# Editing a nanobody against a mycobacterial tryptophanase

The target was a tryptophanase from Mycobacterium, possibly a single domain of it: MIDPPFISDADMAWSLIDAIKPCLTDYERTVAFVELGCGDGYLVIQRILTALVSTPSALPMAILAKLSRWLNGYAGSPEEPQLRMMLALICLRRCEARSRND

The binder was a nanobody that began as: EVQLVESGGGLVQPGGSLRLSCAASGRTDGIDLRAWYRQAPGKGRELVAGIGGGSLTQYADSVKGRFTISRDNAKNTLYLQMNSLRPEDTAVYYCVAVEMDYDSVTKELLDFTAYWGQGTLVTVSS

Folding the sequences together gives this model.
């Protein structure tokens, strides 16, 4: 297997923040920036994914693809099954959000 | 490639219970997620419950503690046990299955396919 570059927690977190920034409050953005500065990028990712599962928001396919690559860095970890489930649920929200806007 | 058929809907009084079933057929070995969605009149579809790998579950806040998602892999059937039903639970309930298409080398998500059932109506009314 080729060793593709890992997507760091921080890189993934920034990509998610950029994708949803119109939906974030000033407080939420501040908390995310502090968490990233402390090296807690995973916590930022987990918070955003949890919110996306429960809201009618859509992520671009490019962000979903990046998420899946980021998840490959968690292969075999105890977190991986839940993260995969959240990815699939977020993909379904994308279909629902797109259907509603069309 | 995957066909889903719901059953078990009907008319029930507030506080009552129903059990929905969703039989799957076709090529089901590639399914990553199964879920129940619902659509009330004049509203968009919303997630009710999902079940994924390792039998991990996720519930909408509005149904936590009242609804239970489960599956029987031998029968290829998904269930939703709905207890303590309320008038606001009135909706058409759909089952859905998700197949994720990953690149075999990079393991990057290339696409996904959602298979939807026809829906079963649940009416909660006195």
């Amino acid at each position: 297997m080729i060793d593709p570059p890992f997507i760091s927690d921080a890189d993934m977190a920034w990509s998610l923040i950029d994708a949803i920034k119109p939906c974030l409050t000033d407080y939420e953005r501040t908390v995310a920036f502090v968490e990233l500065g402390c090296g807690d990028g995973y916590l930022v990712i987990q918070r955003i994914l949890t919110a996306l599962v429960s809201t009618p928001s859509a992520l671009p396919m490019a962000i979903l693809a990046k998420l899946s690559r980021w998840l490959n860095g968690y292969a075999g970890s105890p977190e991986e099954p839940q993260l995969r489930m959240m990815l699939a649920l977020i993909c379904l929200r994308r279909c629902e959000a797109r259907s509603r806007n069309d | 490639e995957v066909q889903l058929v719901e059953s078990g809907g009907g008319l029930v009084q507030p506080g009552g219970s129903l059990r929905l079933s969703c039989a799957a057929s076709g090529r089901t070995d590639g399914i990553d997620l199964r879920a129940w969605y619902r659509q009330a009149p004049g509203k968009g579809r919303e997630l009710v419950a999902g079940i994924g790998g390792g039998s991990l579950t996720q519930y909408a806040d509005s149904v936590k503690g009242r609804f239970t998602i489960s599956r029987d892999n031998a029968k290829n059937t998904l269930y939703l046990q709905m207890n303590s039903l309320r008038p606001e639970d009135t909706a058409v309930y759909y089952c859905v299955a998700v197949e994720m298409d990953y690149d075999s080398v990079t393991k990057e998500l290339l696409d996904f396919t959602a298979y939807w059932g026809q829906g079963t109506l649940v009416t909660v009314s006195s």

The site lay on the target's helices. M85, A88, L89, C91, L92 and C95 formed a hydrophobic stripe bordered by R93, R94 and E96, with M61, S68, R69 and N72 nearby. The nanobody covered the stripe with its binding loops (CDRs) and part of its framework, while CDR3 also reached the neighboring patch.

All structures and binding effects described here were computed, not measured. Residues are numbered sequentially along each chain, without an antibody scheme. Each step made replacements in the parent sequence, the best binder up to that point.

## Step 1: Q58Y and D111G

The binder bearing Q58Y and D111G was predicted to outperform the starting design and became the parent sequence. In CDR2, Q58 had rested against the target's L89. Tyrosine kept that contact and reached the target's V53, plausibly because a ring covers more hydrophobic surface. Binder position 111 hardly met the target either way, while framework Y37 gained a hydrogen bond to the target's E96.

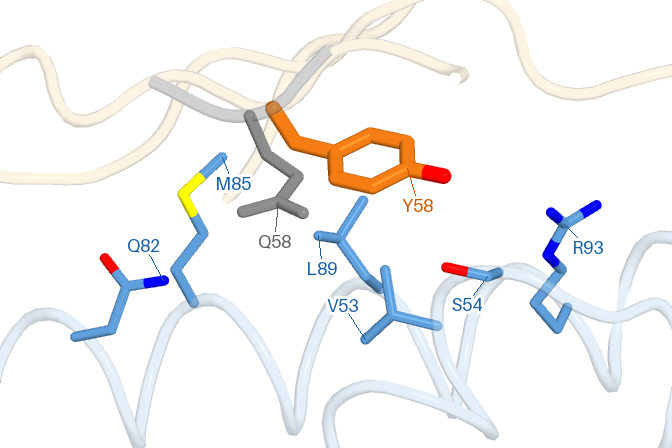
Q58Y, with the old side chain in gray, the new in orange, and target residues including V53, M85 and L89 in blue. Here and below, any dashes link polar atoms that lie close in one sampled model; only those that persist from model to model count as bonds in the text.

## Step 2: M100L and F112P

For M100L and F112P, the model expected binding to hold, and neither was kept. In CDR3, leucine touched the target's L87, A88 and C91, as methionine had. Proline retained phenylalanine's contacts with the target's C91 and C95 but gave up M61 and R94, at no apparent net cost.

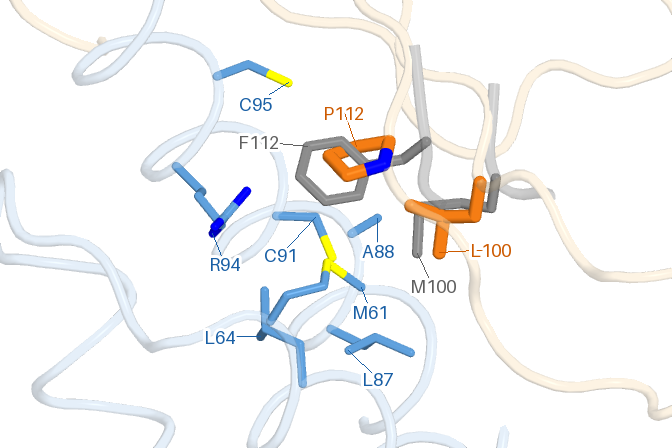
M100L and F112P with target residues including M61, A88, C91 and C95.

## Step 3: L56P and F112Y

By prediction, L56P and F112Y left the nanobody binding more tightly, and both were carried forward. Proline in CDR2 kept leucine's contacts with the target's P81, Q82 and M85. Y112 still lay against the target's C91 and C95 and added hydrogen bonds to R94 and the C91 backbone. Its hydroxyl may suit this polar rim, although neither replacement was tested alone.

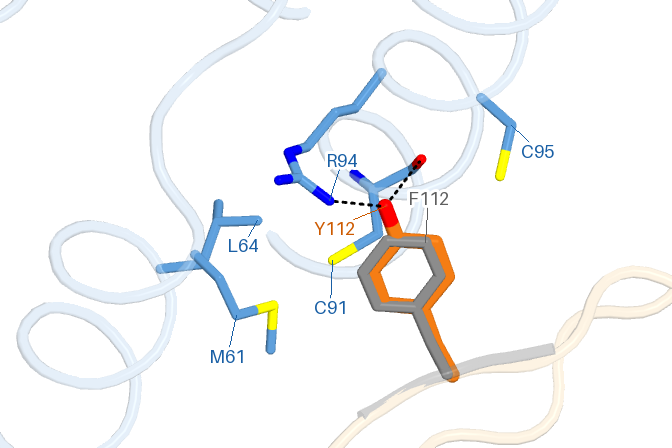
F112Y with target residues including C91, R94 and C95.

## Step 4: L33G and Y112L

The binder bearing L33G and Y112L fell far below the parent sequence in the predictions. In CDR1, L33 had covered the target's A88 and L89, whereas glycine only grazed A88. L112 kept nonpolar contacts but lacked tyrosine's hydrogen bonds. Either loss could have mattered.

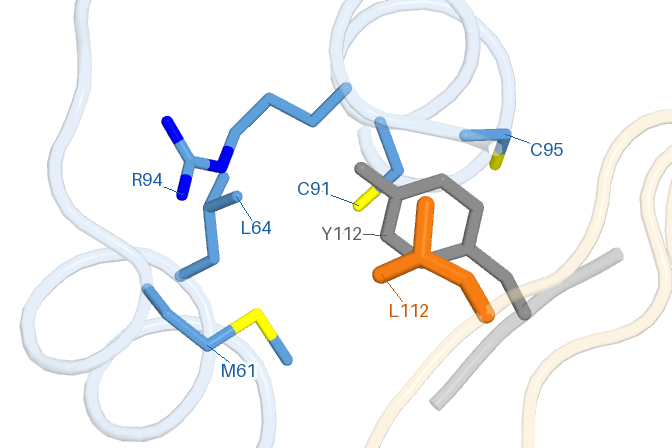
Y112L with target residues including M61, C91, R94 and C95.

## Step 5: V96Y and Y112K

For V96Y and Y112K, the model expected binding to fall sharply. The binder's V96 had sat against the target's L92, but tyrosine found no stable contact. The nanobody shifted, with K112 hydrogen bonding to the target backbone at L87, A88 and I90, and framework Y37 leaving the target's L92 and E96. The new bonds apparently did not offset the disrupted packing.

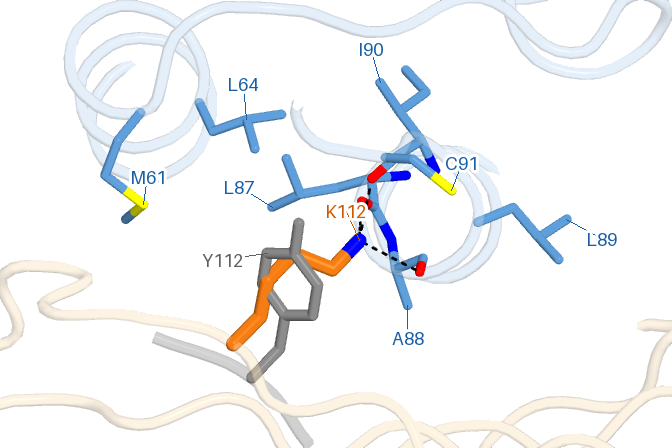
Y112K with target residues including L87, A88 and I90.

## Step 6: G53R and T57Y

G53R and T57Y left modelled binding about as tight, so the parent sequence stood. Before and after, these CDR2 positions only brushed the target's P81 and M85, respectively, which may explain their tolerance of larger side chains.

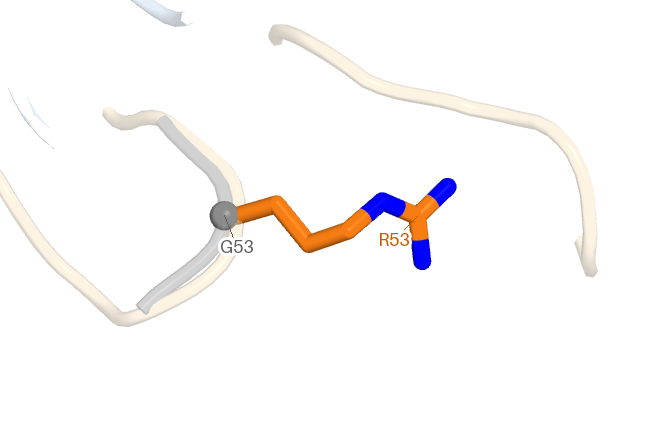
G53R, with no target residue near enough to draw.

## Step 7: G52S and Y112P

The binder bearing G52S and Y112P was predicted to underperform the parent sequence. Serine made fuller contact with the target's M85 than glycine had, but proline lost the hydrogen bonds to the target's C91 and R94. Proline had been tolerated in step 2, perhaps because the phenylalanine it replaced had no such bonds to lose.

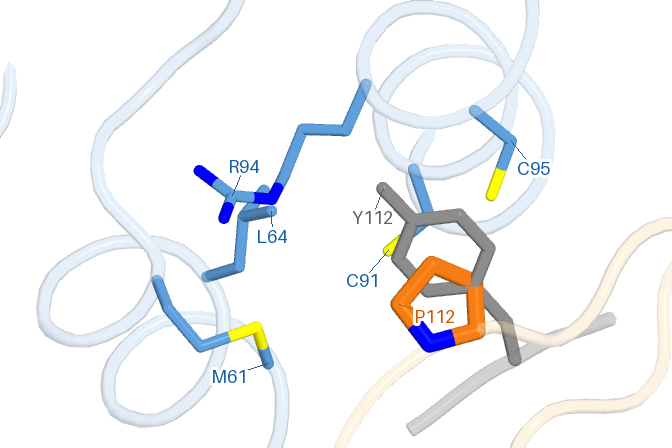
Y112P with target residues including C91, R94 and C95.

## Step 8: P56I and L109H

For P56I and L109H, computed binding fell. Isoleucine lost proline's contact with the target's P81. In CDR3, L109 had touched the target's M61 and made a backbone hydrogen bond to S68, and the more polar histidine held neither. The binder's Y112 also lost its bond to the target's R94, suggesting a wider disturbance of the loop.

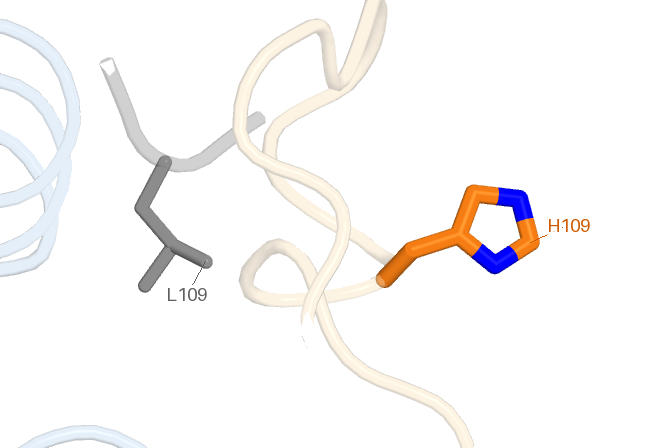
L109H, with the old binder overlaid on the new pose and no target residue near enough to draw.

## Step 9: T57Y and T106Q

According to the model, T57Y and T106Q left the nanobody binding less tightly. Y57 stayed peripheral, and Q106 preserved threonine's backbone hydrogen bond to the target's N72, so the local contacts explain little. Elsewhere, the binder's P56 came away from the target's P81, Q82 and M85.

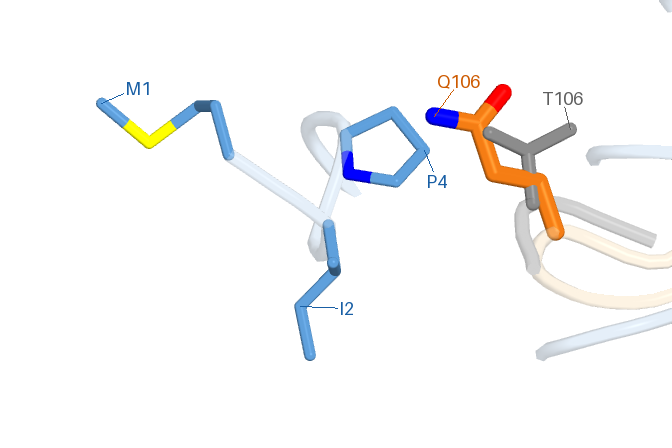
T106Q with target residues M1, I2 and P4.

## Step 10: G52D and Y112S

The binder bearing G52D and Y112S trailed the parent sequence in predicted binding. Aspartate settled against the target's M85, which glycine had only skimmed. S112 scarcely reached the target's C91 and C95 and lost tyrosine's hydrogen bonds. A hydroxyl here probably needs the ring's reach.

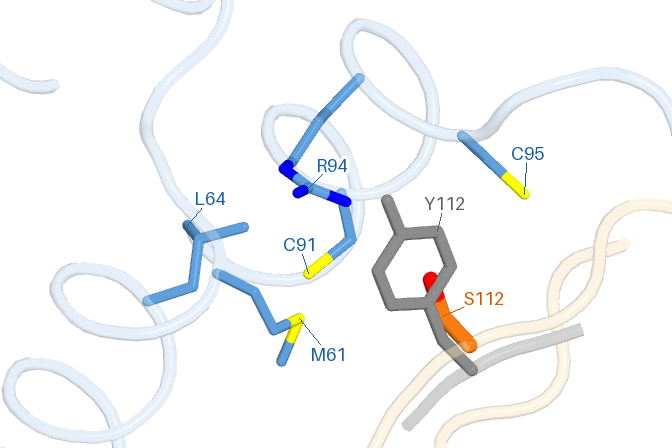
Y112S with target residues including C91, R94 and C95.

## Step 11: G50R and K107T

For G50R and K107T, the model expected binding to drop steeply. The binder's G50 had grazed the target's M85, and K107 had leaned on the target's N72. The variant could not be placed reliably, leaving no new contacts to interpret.

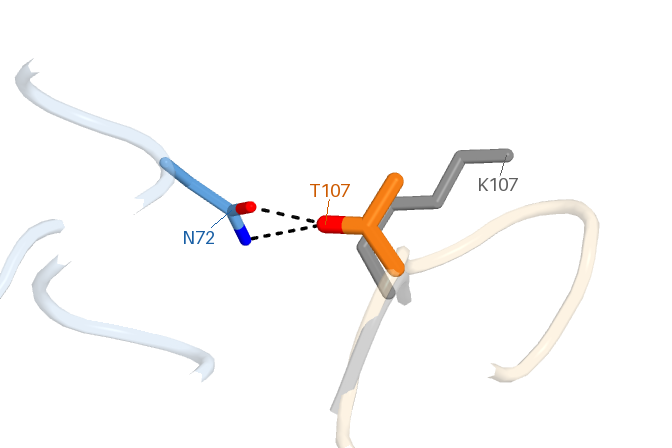
K107T with target residue N72.

## Step 12: M100L and A114V

M100L and A114V tightened predicted binding, and both entered the parent sequence. L100 again matched methionine's contacts. In CDR3, A114 had hardly reached the target's L92, whereas valine pressed against L92 and C95. This added hydrophobic packing is the likelier cause, since M100L had been part of a neutral pair in step 2, but valine was never tested alone.

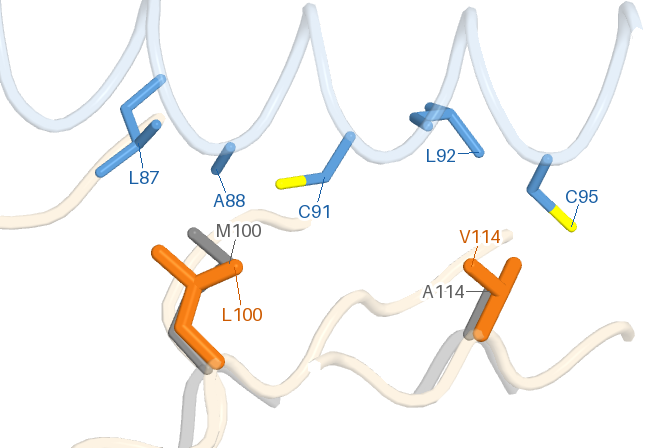
M100L and A114V with target residues L87, A88, C91, L92 and C95.

## Step 13: G50R and K107L

The binder bearing G50R and K107L was predicted to do far worse than the parent sequence. Arginine reached the target's L89, but the binder's P56 lost the target's P81 and Q82. L107 lacked lysine's backbone hydrogen bond to the target's N72. Both G50R variants fared badly, suggesting that a bulky charge suits the stripe poorly, though both also changed position 107.

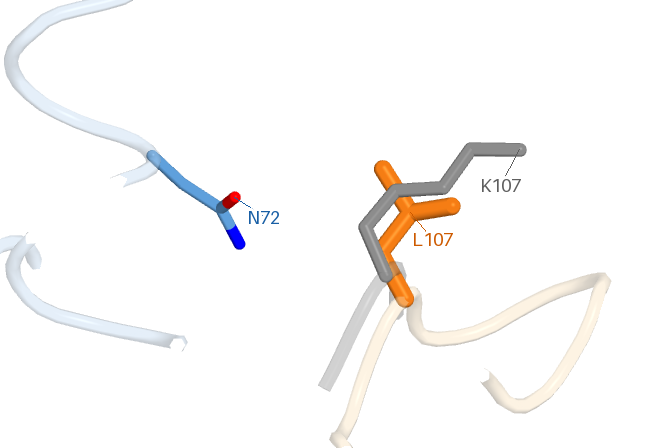
K107L with target residue N72.

## Step 14: G52T and G53D

For G52T and G53D, computed binding held steady, and neither was adopted. Threonine made firmer contact than glycine with the target's M85, while position 53 lost its faint touch on the target's P81. This tolerance at 52 hints that the setbacks in steps 7 and 10 came from replacing Y112.

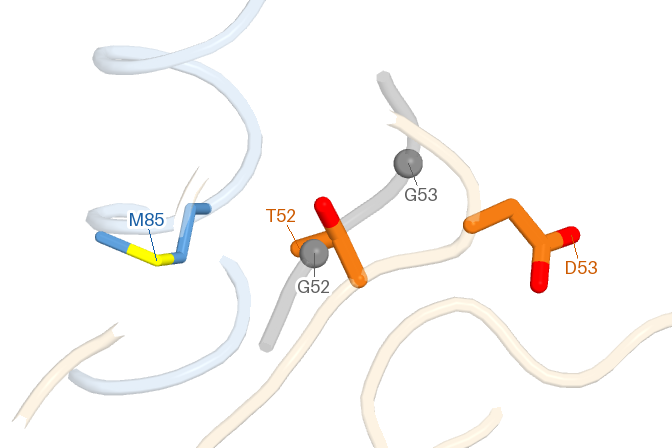
G52T and G53D with target residue M85.

## Step 15: T57V and V96W

By prediction, T57V and V96W left the nanobody binding much less tightly. Position 57 remained marginal, and tryptophan touched the target's L92 as valine had, though the binder's K107 lost its bond to the target's N72. These contacts hardly explain so large a drop. Together with step 5, the result suggests limited room at binder position 96.

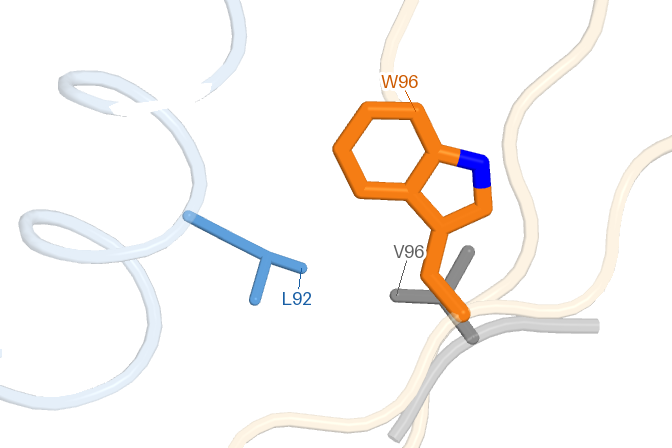
V96W with target residue L92.

## Step 16: G50W and Y58W

The binder bearing G50W and Y58W underperformed the parent sequence in the model. W50 added packing against the target's M85 and L89, but W58 surrendered tyrosine's contacts with the target's V53, M85 and L89. The two large rings may have competed for one surface.

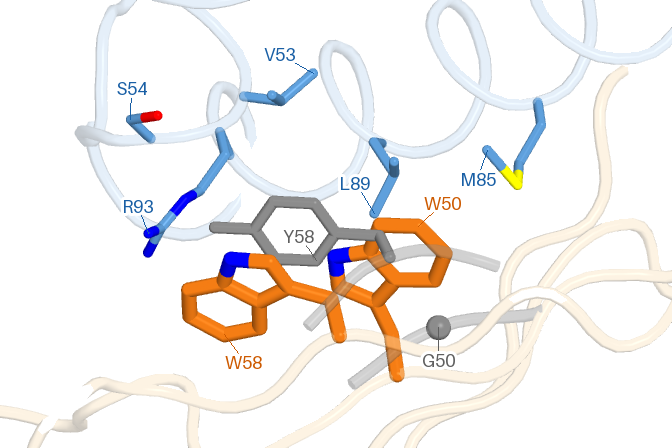
G50W and Y58W with target residues including V53, M85, L89 and R93.

## Step 17: L33Q and Y58G

For L33Q and Y58G, the model expected binding to weaken. Glutamine kept leucine's contact with the target's A88 but not L89, and glycine reduced tyrosine's broad footprint to a glancing touch on the target's M85. Both probably left the stripe less well covered.

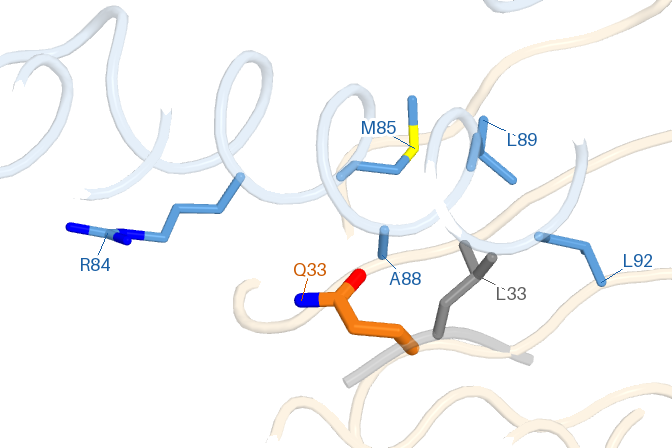
L33Q with target residues including M85, A88 and L89.

## The final design: L56P, Y58, L100, G111, Y112 and V114

The best design came from step 12. It carried L56P, Q58Y, M100L, D111G, F112Y and A114V, and was predicted to bind far better than the start, through a confidently modelled interface.

Its sequence was: EVQLVESGGGLVQPGGSLRLSCAASGRTDGIDLRAWYRQAPGKGRELVAGIGGGSPTYYADSVKGRFTISRDNAKNTLYLQMNSLRPEDTAVYYCVAVELDYDSVTKELLGYTVYWGQGTLVTVSS

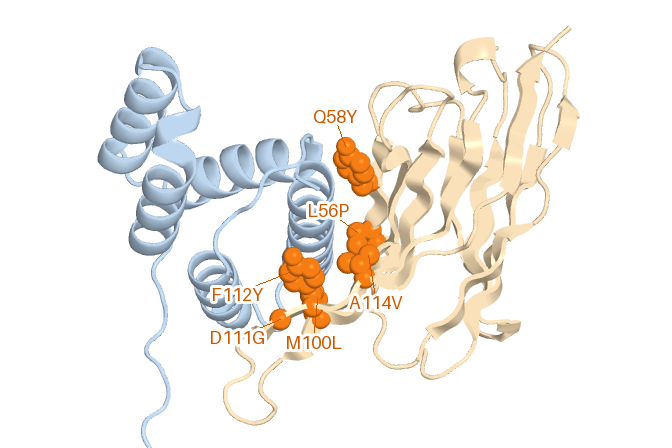
The final complex, with the target pale blue, the binder pale orange, and side chains differing from the start as orange spheres.

## What this target wants

The predictions favored nonpolar coverage of the target's stripe, supplied by the binder's L33, Y58, V96, V98, L100 and V114, with P56 at one end. At the rim they favored tyrosines that both pack and hydrogen bond: Y112 to the target's R94, and Y37 to its E96. CDR3 held the neighboring patch through backbone bonds from K107 and L109 to the target's N72 and S68, and a salt bridge from E108 to its R69.

Because replacements came in pairs, individual effects remain inferences. Binder positions 52, 53 and 57 looked tolerant but offered no evident gain. The predictions argued against bulky residues at 50 and 96, glycine or a polar residue at 33, histidine at 109, and giving up the tyrosines at 58 and 112.